The starting design was a nanobody modelled against a putative bacterial pterin-4-alpha-carbinolamine dehydratase, with all three CDR loops touching the target. Binding was never measured, and every structure and outcome here came from computational prediction.

Target sequence: MQKLNLTQIKKDLNDLPGWDFTNESIHKDLSFDSYLDGIAFVSQLAIKAEEHNHHPDLTVGWCKVGVTFTTHDAGGVTANDIIMAKEVEQILNE

Starting nanobody, numbered sequentially rather than by an antibody scheme: QVQLVESGGGLAQAGGSLRLSCAASGRTRARLNDAWFRQPPGKEREFVAAGDWSGGSTYYADSVKGRFTISRDNAKNTVYLQMNSLKPEDTAVYYCAAVNGGWSDTPNQYNYWGQGTQVTVSS

Folding the sequences together gives this model.
């Protein structure tokens, strides 16, 4: 999968609320009413990551989850990362 | 599904005050950040104010700074817009909007919208 340039990344992120691009990655921070709500979100995202064979780096804190996608083989953000960010948005809007 | 319902609109005189409420209902997996937009007669929808769920960060359009205050009561799942020193130029349909994470002054960055409440300010 080919690395996207900055112009394409900004265009794709224009439709992805709260995602930013930094350090060759895309990232979103989420807050939850409880720690376990955050864990439930992570569990549902994990299922999608396995289905796509493309996985996030996650930080899980007190009622907070940080989600980061990048494609290491490409050295940056690819269409696969954008697809996974859309999966996150679908989970959040369920 | 998240549903947003605005209330508190109506008629006010210039120099007066109104307080708008935006009650959220339904399920959300993550906490929502909120914004107010308005659509003056014959104009495009424009940004008014935004705030994060914690109340720690707030943002205002230049035209309303110092006069309008966004606030929230998370126990009631309700966001408020306190509008003071009202001007005829504030006449618009006011919309609340919400999004998981982040904030923006552009409407396409928000996932959930209310149906709007009319505010009319007479001289």
């Amino acid at each position: 999968m080919q690395k996207l340039n900055l112009t394409q990344i900004k265009k794709d992120l224009n439709d992805l609320p709260g995602w930013d691009f930094t350090n060759e990655s895309i990232h979103k921070d989420l807050s939850f009413d409880s720690y376990l709500d955050g864990i439930a979100f992570v569990s549902q995202l994990a299922i999608k990551a396995e289905e796509h064979n493309h996985h996030p780096d996650l930080t899980v804190g007190w009622c907070k989850v940080g989600v980061t996608f990048t494609t290491h083989d490409a050295g940056g953000v690819t269409a696969n990362d954008i697809i996974m960010a859309k999966e996150v948005e679908q989970i959040l809007n369920e | 599904q998240v549903q947003l319902v605005e209330s508190g609109g109506g008629l006010a005189q210039a120099g007066g005050s109104l307080r708008l409420s935006c009650a959220a209902s339904g399920r959300t997996r993550a906490r929502l950040n909120d914004a107010w937009f308005r659509q003056p007669p014959g104009k495009e929808r424009e940004f008014v104010a935004a705030g994060d769920w914690s109340g720690g960060s707030t943002y205002y359009a230049d035209s309303v700074k110092g006069r309008f205050t966004i606030s929230r009561d998370n126990a009631k799942n309700t966001v408020y817009l306190q509008m003071n020193s009202l001007k005829p130029e504030d006449t618009a349909v006011y919309y609340c909007a919400a999004v998981n994470g982040g904030w923006s002054d552009t409407p396409n960055q928000y996932n959930y919208w209310g149906q709007g409440t009319q505010v009319t300010v007479s001289s």

In CDR1, Arg29 formed a salt bridge with target Glu94 and hydrogen-bonded to Gln44 and the Ile91 backbone. Binder Ala30 lay against target Leu30 and Phe32, while Arg31 paired backbone to backbone with target Ser31 and formed a salt bridge with Asp33. Trp53 in CDR2 also met target Ser31. In CDR3, Val99 rested on target Pro17, Asn100 reached target Lys28 and Leu92, and Gln109 and Tyr112 hydrogen-bonded to the target's Asn14 backbone and Asn93, respectively.

The first round tested A30F/G101E, which was predicted to destabilize binding. Binder Ala30 had fitted against target Leu30 and Phe32, and Gly101 in CDR3 had grazed target Gly18, Lys28 and Asp29. The variant could not be placed reliably. Either larger side chain may have crowded the interface, and the starting design remained the running best.

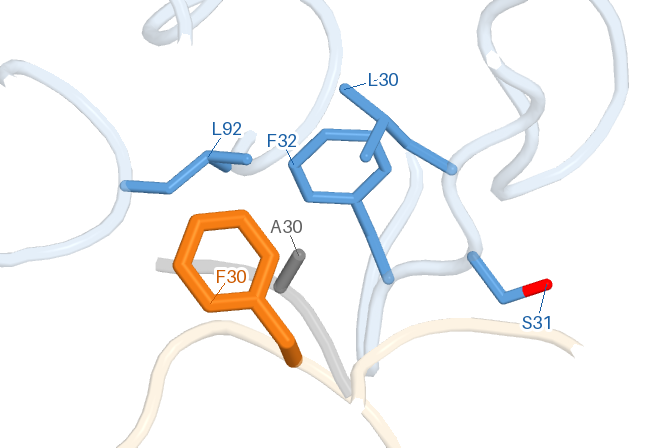
A30F beside target Leu30, Ser31, Phe32 and Leu92, with the old side chain gray, the new one orange and the target blue. Each close-up shows one of several predicted models, with close polar atoms joined by dashes; only those that persist from model to model count as bonds in the text.

After V99I, the modelled interface was plausibly about as stable as before. Isoleucine rested on target Pro17 as valine had, suggesting that either branched hydrocarbon suited the proline ring. The change was not kept.

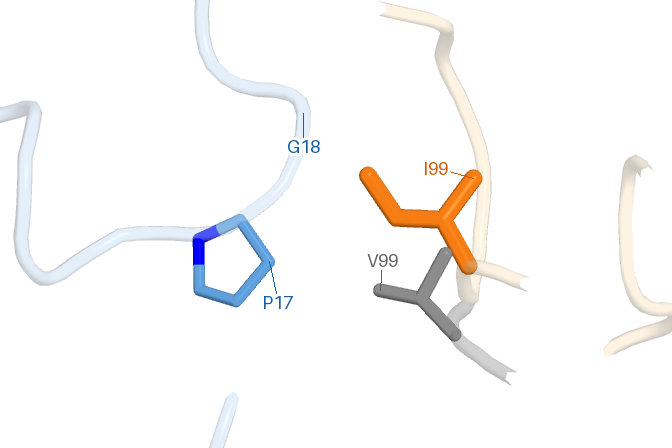
V99I with target Pro17 and Gly18.

The model estimated that R31K/N100G diminished binding, and the pair was dropped. Binder Arg31 had engaged target Ser31, Phe32 and Asp33, while Asn100 had bonded through its backbone to target Lys28 and leaned on Leu92. No dependable pose emerged. Glycine may have loosened CDR3, but this round could not separate the changes.

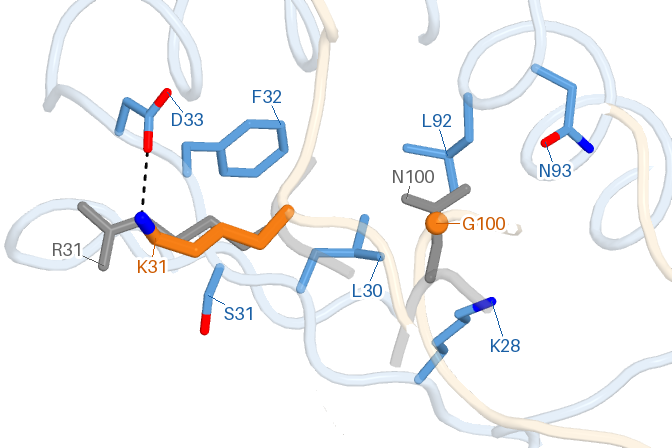
R31K/N100G near target Lys28, Ser31, Asp33 and Leu92.

Once G55K/N100K was in the sequence, predicted affinity was higher, making this the running best. Lys100 retained asparagine's contacts and added hydrogen bonds to the target's Leu92 backbone and Asn93, plausibly through its longer reach. In CDR2, Lys55 brushed target Asp20 and Asp29, where glycine had made no steady contact. Binder Ser54 gained a backbone hydrogen bond to target Lys64, while Trp53 lost its hold on Ser31 and Tyr112 its bond to Asn93. Neither lysine could be credited alone.

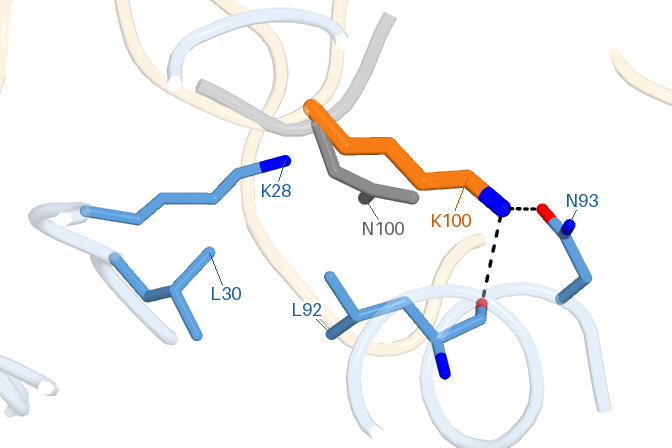
N100K with target Lys28, Leu30, Leu92 and Asn93.

With G101Y/Y112F, the binder was predicted to hold the target far less firmly. Gly101 had skimmed target Pro17, Gly18, Lys28 and Asp29, and Tyr112 had only brushed target Asn93. The rejected variant had no trustworthy pose. A ring replacing glycine seemed more disruptive than a lost hydroxyl, although neither was tested separately.

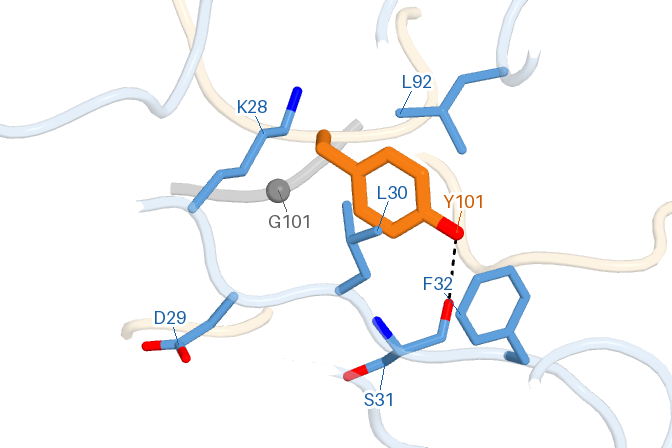
G101Y beside target Lys28 through Phe32, and Leu92.

For R31D/V99T, the computed verdict was strongly destabilizing, and the pair was discarded. The contacts of binder Arg31 with target Asp33 and of Val99 with target Pro17 gave way to an uncertain pose. Aspartate might have repelled Asp33, and threonine brought a hydroxyl to a nonpolar contact.

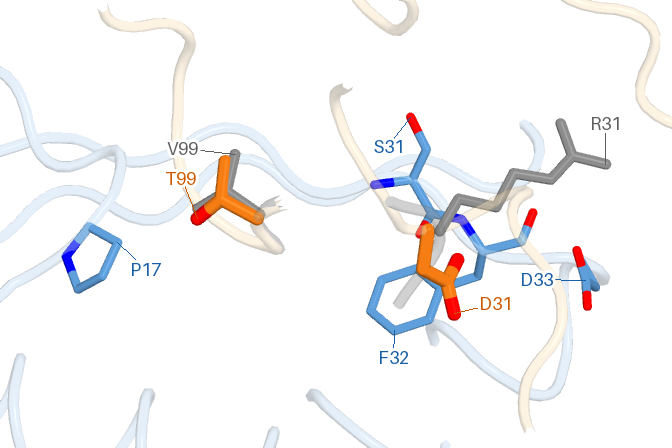
R31D/V99T laid onto the earlier design's pose, with target Pro17, Ser31, Phe32 and Asp33.

R31K alone left the predicted interface about as stable as before and was not adopted. Lysine preserved the backbone pairing with target Ser31 and the packing along Ser31 to Asp33, but lost the salt bridge. Binder Gln109 gained a hydrogen bond to the target's Leu13 backbone. This tolerance pointed to N100G as the likelier liability in the third round.

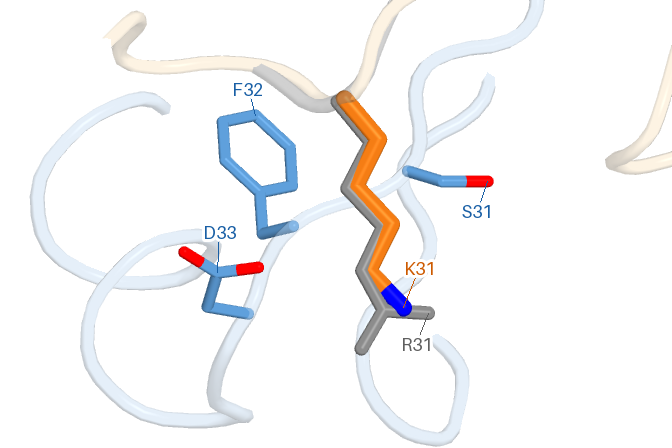
R31K with target Ser31, Phe32 and Asp33.

By the model's estimate, G101D greatly diminished binding, and it was set aside. Glycine had lain close to target Gly18, Lys28 and Asp29, whereas the aspartate variant found no convincing placement. Repulsion by Asp29 was possible, but a need for glycine's small size or flexibility would also fit the glutamate and tyrosine variants.

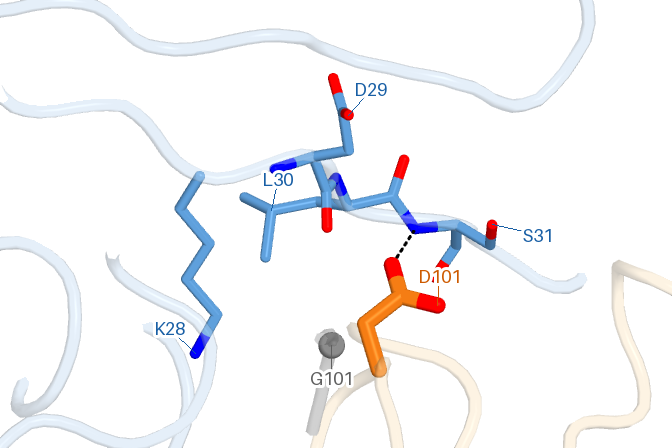
G101D beside target Lys28, Asp29, Leu30 and Ser31.

With S54Y/G102E in place, expected affinity was much lower, so neither was retained. Binder Ser54 had bonded through its backbone to target Lys64, and Gly102 in CDR3 had grazed target Gly18 and Asp29. The new pose was unreliable, perhaps because tyrosine was too bulky or glutamate approached the acidic Asp29.

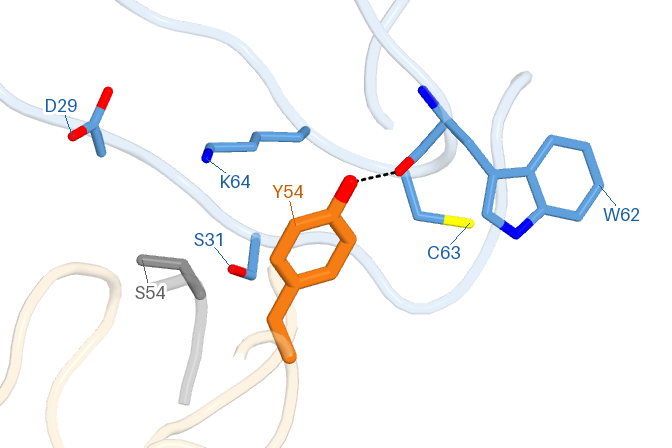
S54Y near target Asp29, Ser31, Trp62, Cys63 and Lys64.

Carrying S54T, the binder held the target more firmly in the prediction and became the running best. Threonine kept serine's backbone bond to target Lys64, packed against Asp29 and Lys64, and hydrogen-bonded to Ser31. Its added methyl group probably improved the fit against the target's strands while leaving a hydroxyl available.

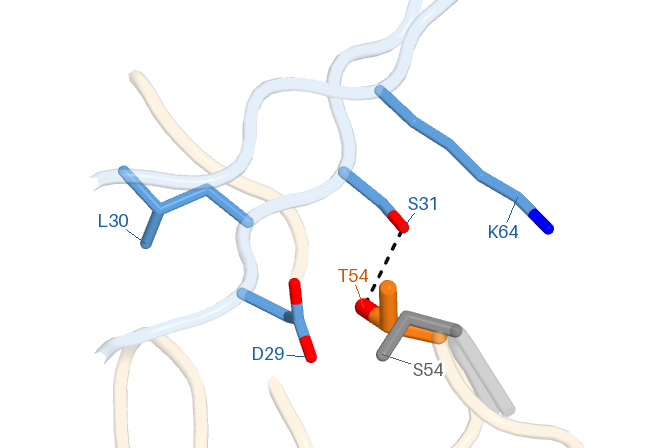
S54T with target Asp29, Leu30, Ser31 and Lys64.

V99S was predicted to be strongly destabilizing and was rejected. Valine had covered target Pro17, but with serine the binder had no well-defined position. Together with the tolerated isoleucine, this suggested that the proline needed a nonpolar partner of sufficient size.

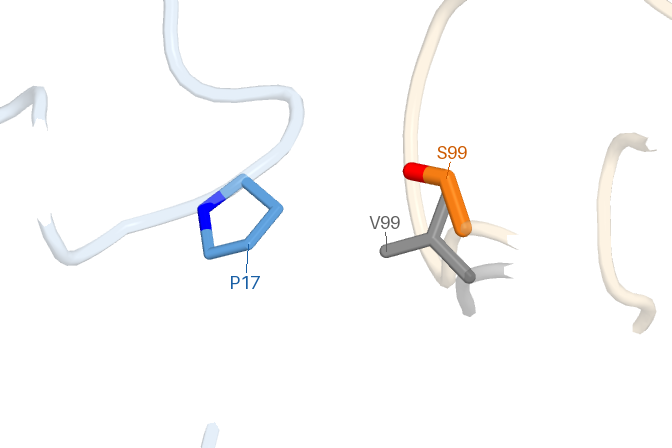
V99S with target Pro17.

The modelled interface after A30S was plausibly less stable, and alanine stayed. Both residues packed against target Phe32, so the contacts did not explain the loss. A hydroxyl may simply have been less welcome beside the aromatic ring.

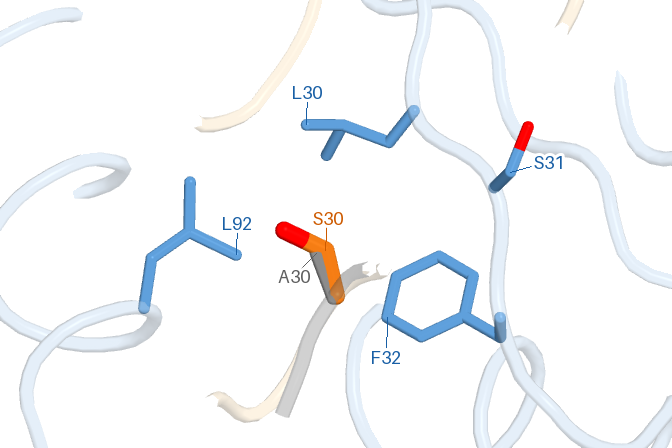
A30S with target Leu30, Ser31, Phe32 and Leu92.

The model estimated that R27Q sharply diminished binding, and it was not kept. Neither residue at this CDR1 position touched the target steadily. Elsewhere, binder Gln109 gained contact with target Pro17, but Arg29 lost its salt bridge to target Glu94, Thr54 its backbone bond to Lys64, and Lys55 a salt bridge the running best had formed with Asp29. Removing positive charge near an acidic surface may have unsettled the whole pose.

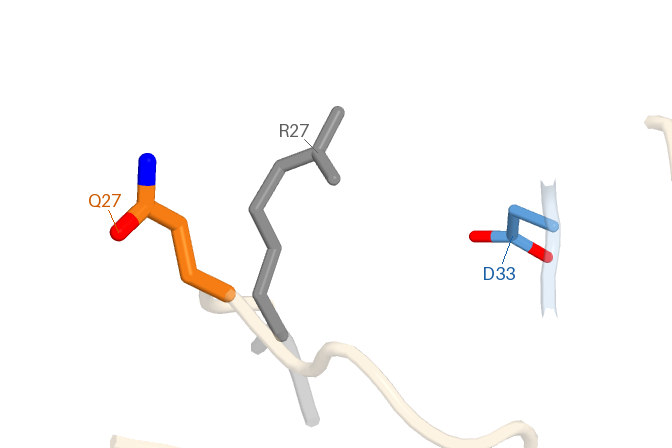
R27Q with target Asp33.

Once R31K/N111Q was introduced, predicted affinity was much higher, and this became the running best. In CDR3, Gln111 packed on target Pro17, which the shorter asparagine had only grazed. Lys31 retained its contacts with target Ser31 and Phe32 but lacked arginine's salt bridge to Asp33, and binder Lys100 stopped packing on Leu92. The earlier neutrality of R31K suggested a role for glutamine, but that test used a different background and N111Q was never isolated.

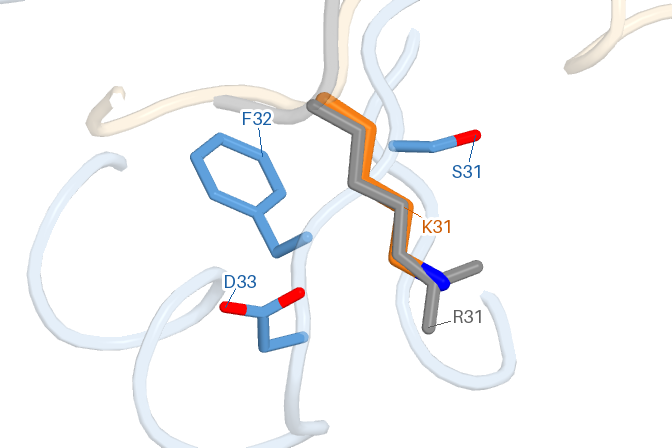
R31K beside target Ser31, Phe32 and Asp33.

With T54I/G102A, the binder was expected to hold the target much less firmly, and the pair was dropped. Ile54 lay against target Leu30 and Ser31, losing threonine's hydrogen bonds and its packing on Asp29 and Lys64. Ala102 packed and paired its backbone with target Gly18, which glycine had only brushed. The missing hydroxyl was a plausible cause, though alanine might also have shifted CDR3.

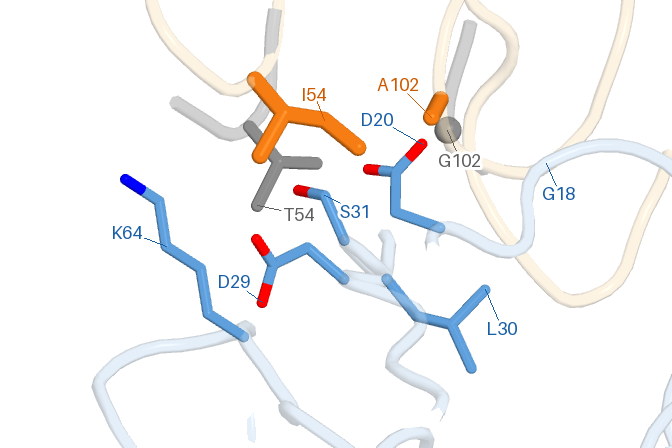
T54I/G102A near target Gly18, Asp29, Leu30, Ser31 and Lys64.

For R27S/G102L, the predicted effect was strongly destabilizing, leaving the running best unchanged. Binder Arg27 had by then formed a salt bridge with target Asp33, and Gly102 had skirted target Gly18, Lys28 and Asp29. The variant yielded no credible pose. Serine removed the charge and leucine added bulk, and either could have been responsible.

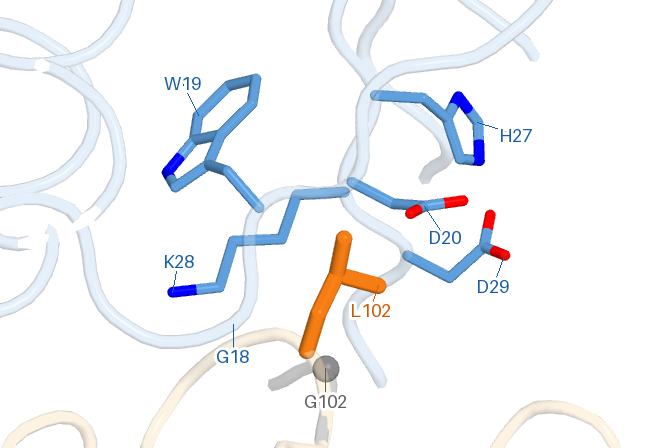
G102L laid onto the earlier design's pose, near target Gly18, Trp19, Asp20, His27, Lys28 and Asp29.

The best design overall carried R31K/S54T/G55K/N100K/N111Q. It had a confidently modelled interface and was predicted to bind far better than the start.

Final sequence: QVQLVESGGGLAQAGGSLRLSCAASGRTRAKLNDAWFRQPPGKEREFVAAGDWTKGSTYYADSVKGRFTISRDNAKNTVYLQMNSLKPEDTAVYYCAAVKGGWSDTPNQYQYWGQGTQVTVSS

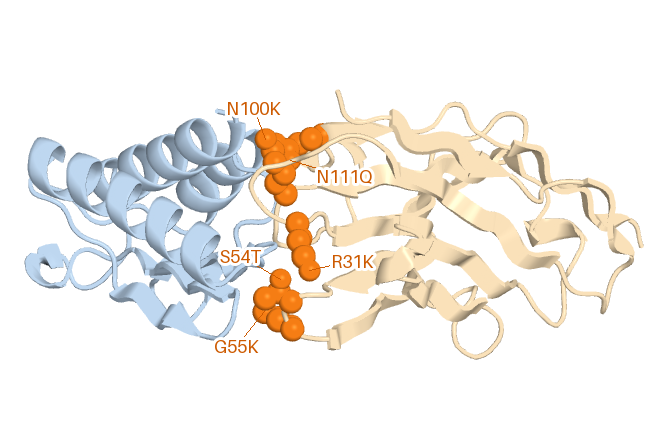
The whole final complex, with the target pale blue, the binder pale orange and the side chains that differ from the start as orange spheres.

For this target, the predictions favored a basic CDR1, with Arg27 near target Asp33, Arg29 reaching Gln44, Ile91 and Glu94, and lysine or arginine at binder position 31 pairing its backbone with target Ser31. Small, nonpolar Ala30 suited target Phe32. In CDR2 they favored threonine at position 54, packing and hydrogen-bonding among target Asp29, Ser31 and Lys64. In CDR3 they favored valine or isoleucine at 99 and Gln111 against target Pro17, with Lys100 linking target Lys28, Leu92 and Asn93, and Gln109 bonding to the target backbone at Leu13, Asn14 and Gly18.

The predictions argued against removing the charge at binder position 27, placing serine at 30 or 99, and replacing Gly101. Variants with aspartate at 31, tyrosine or isoleucine at 54, glycine at 100 or any tested side chain at 102 also fared poorly in the model, although each carried a second change.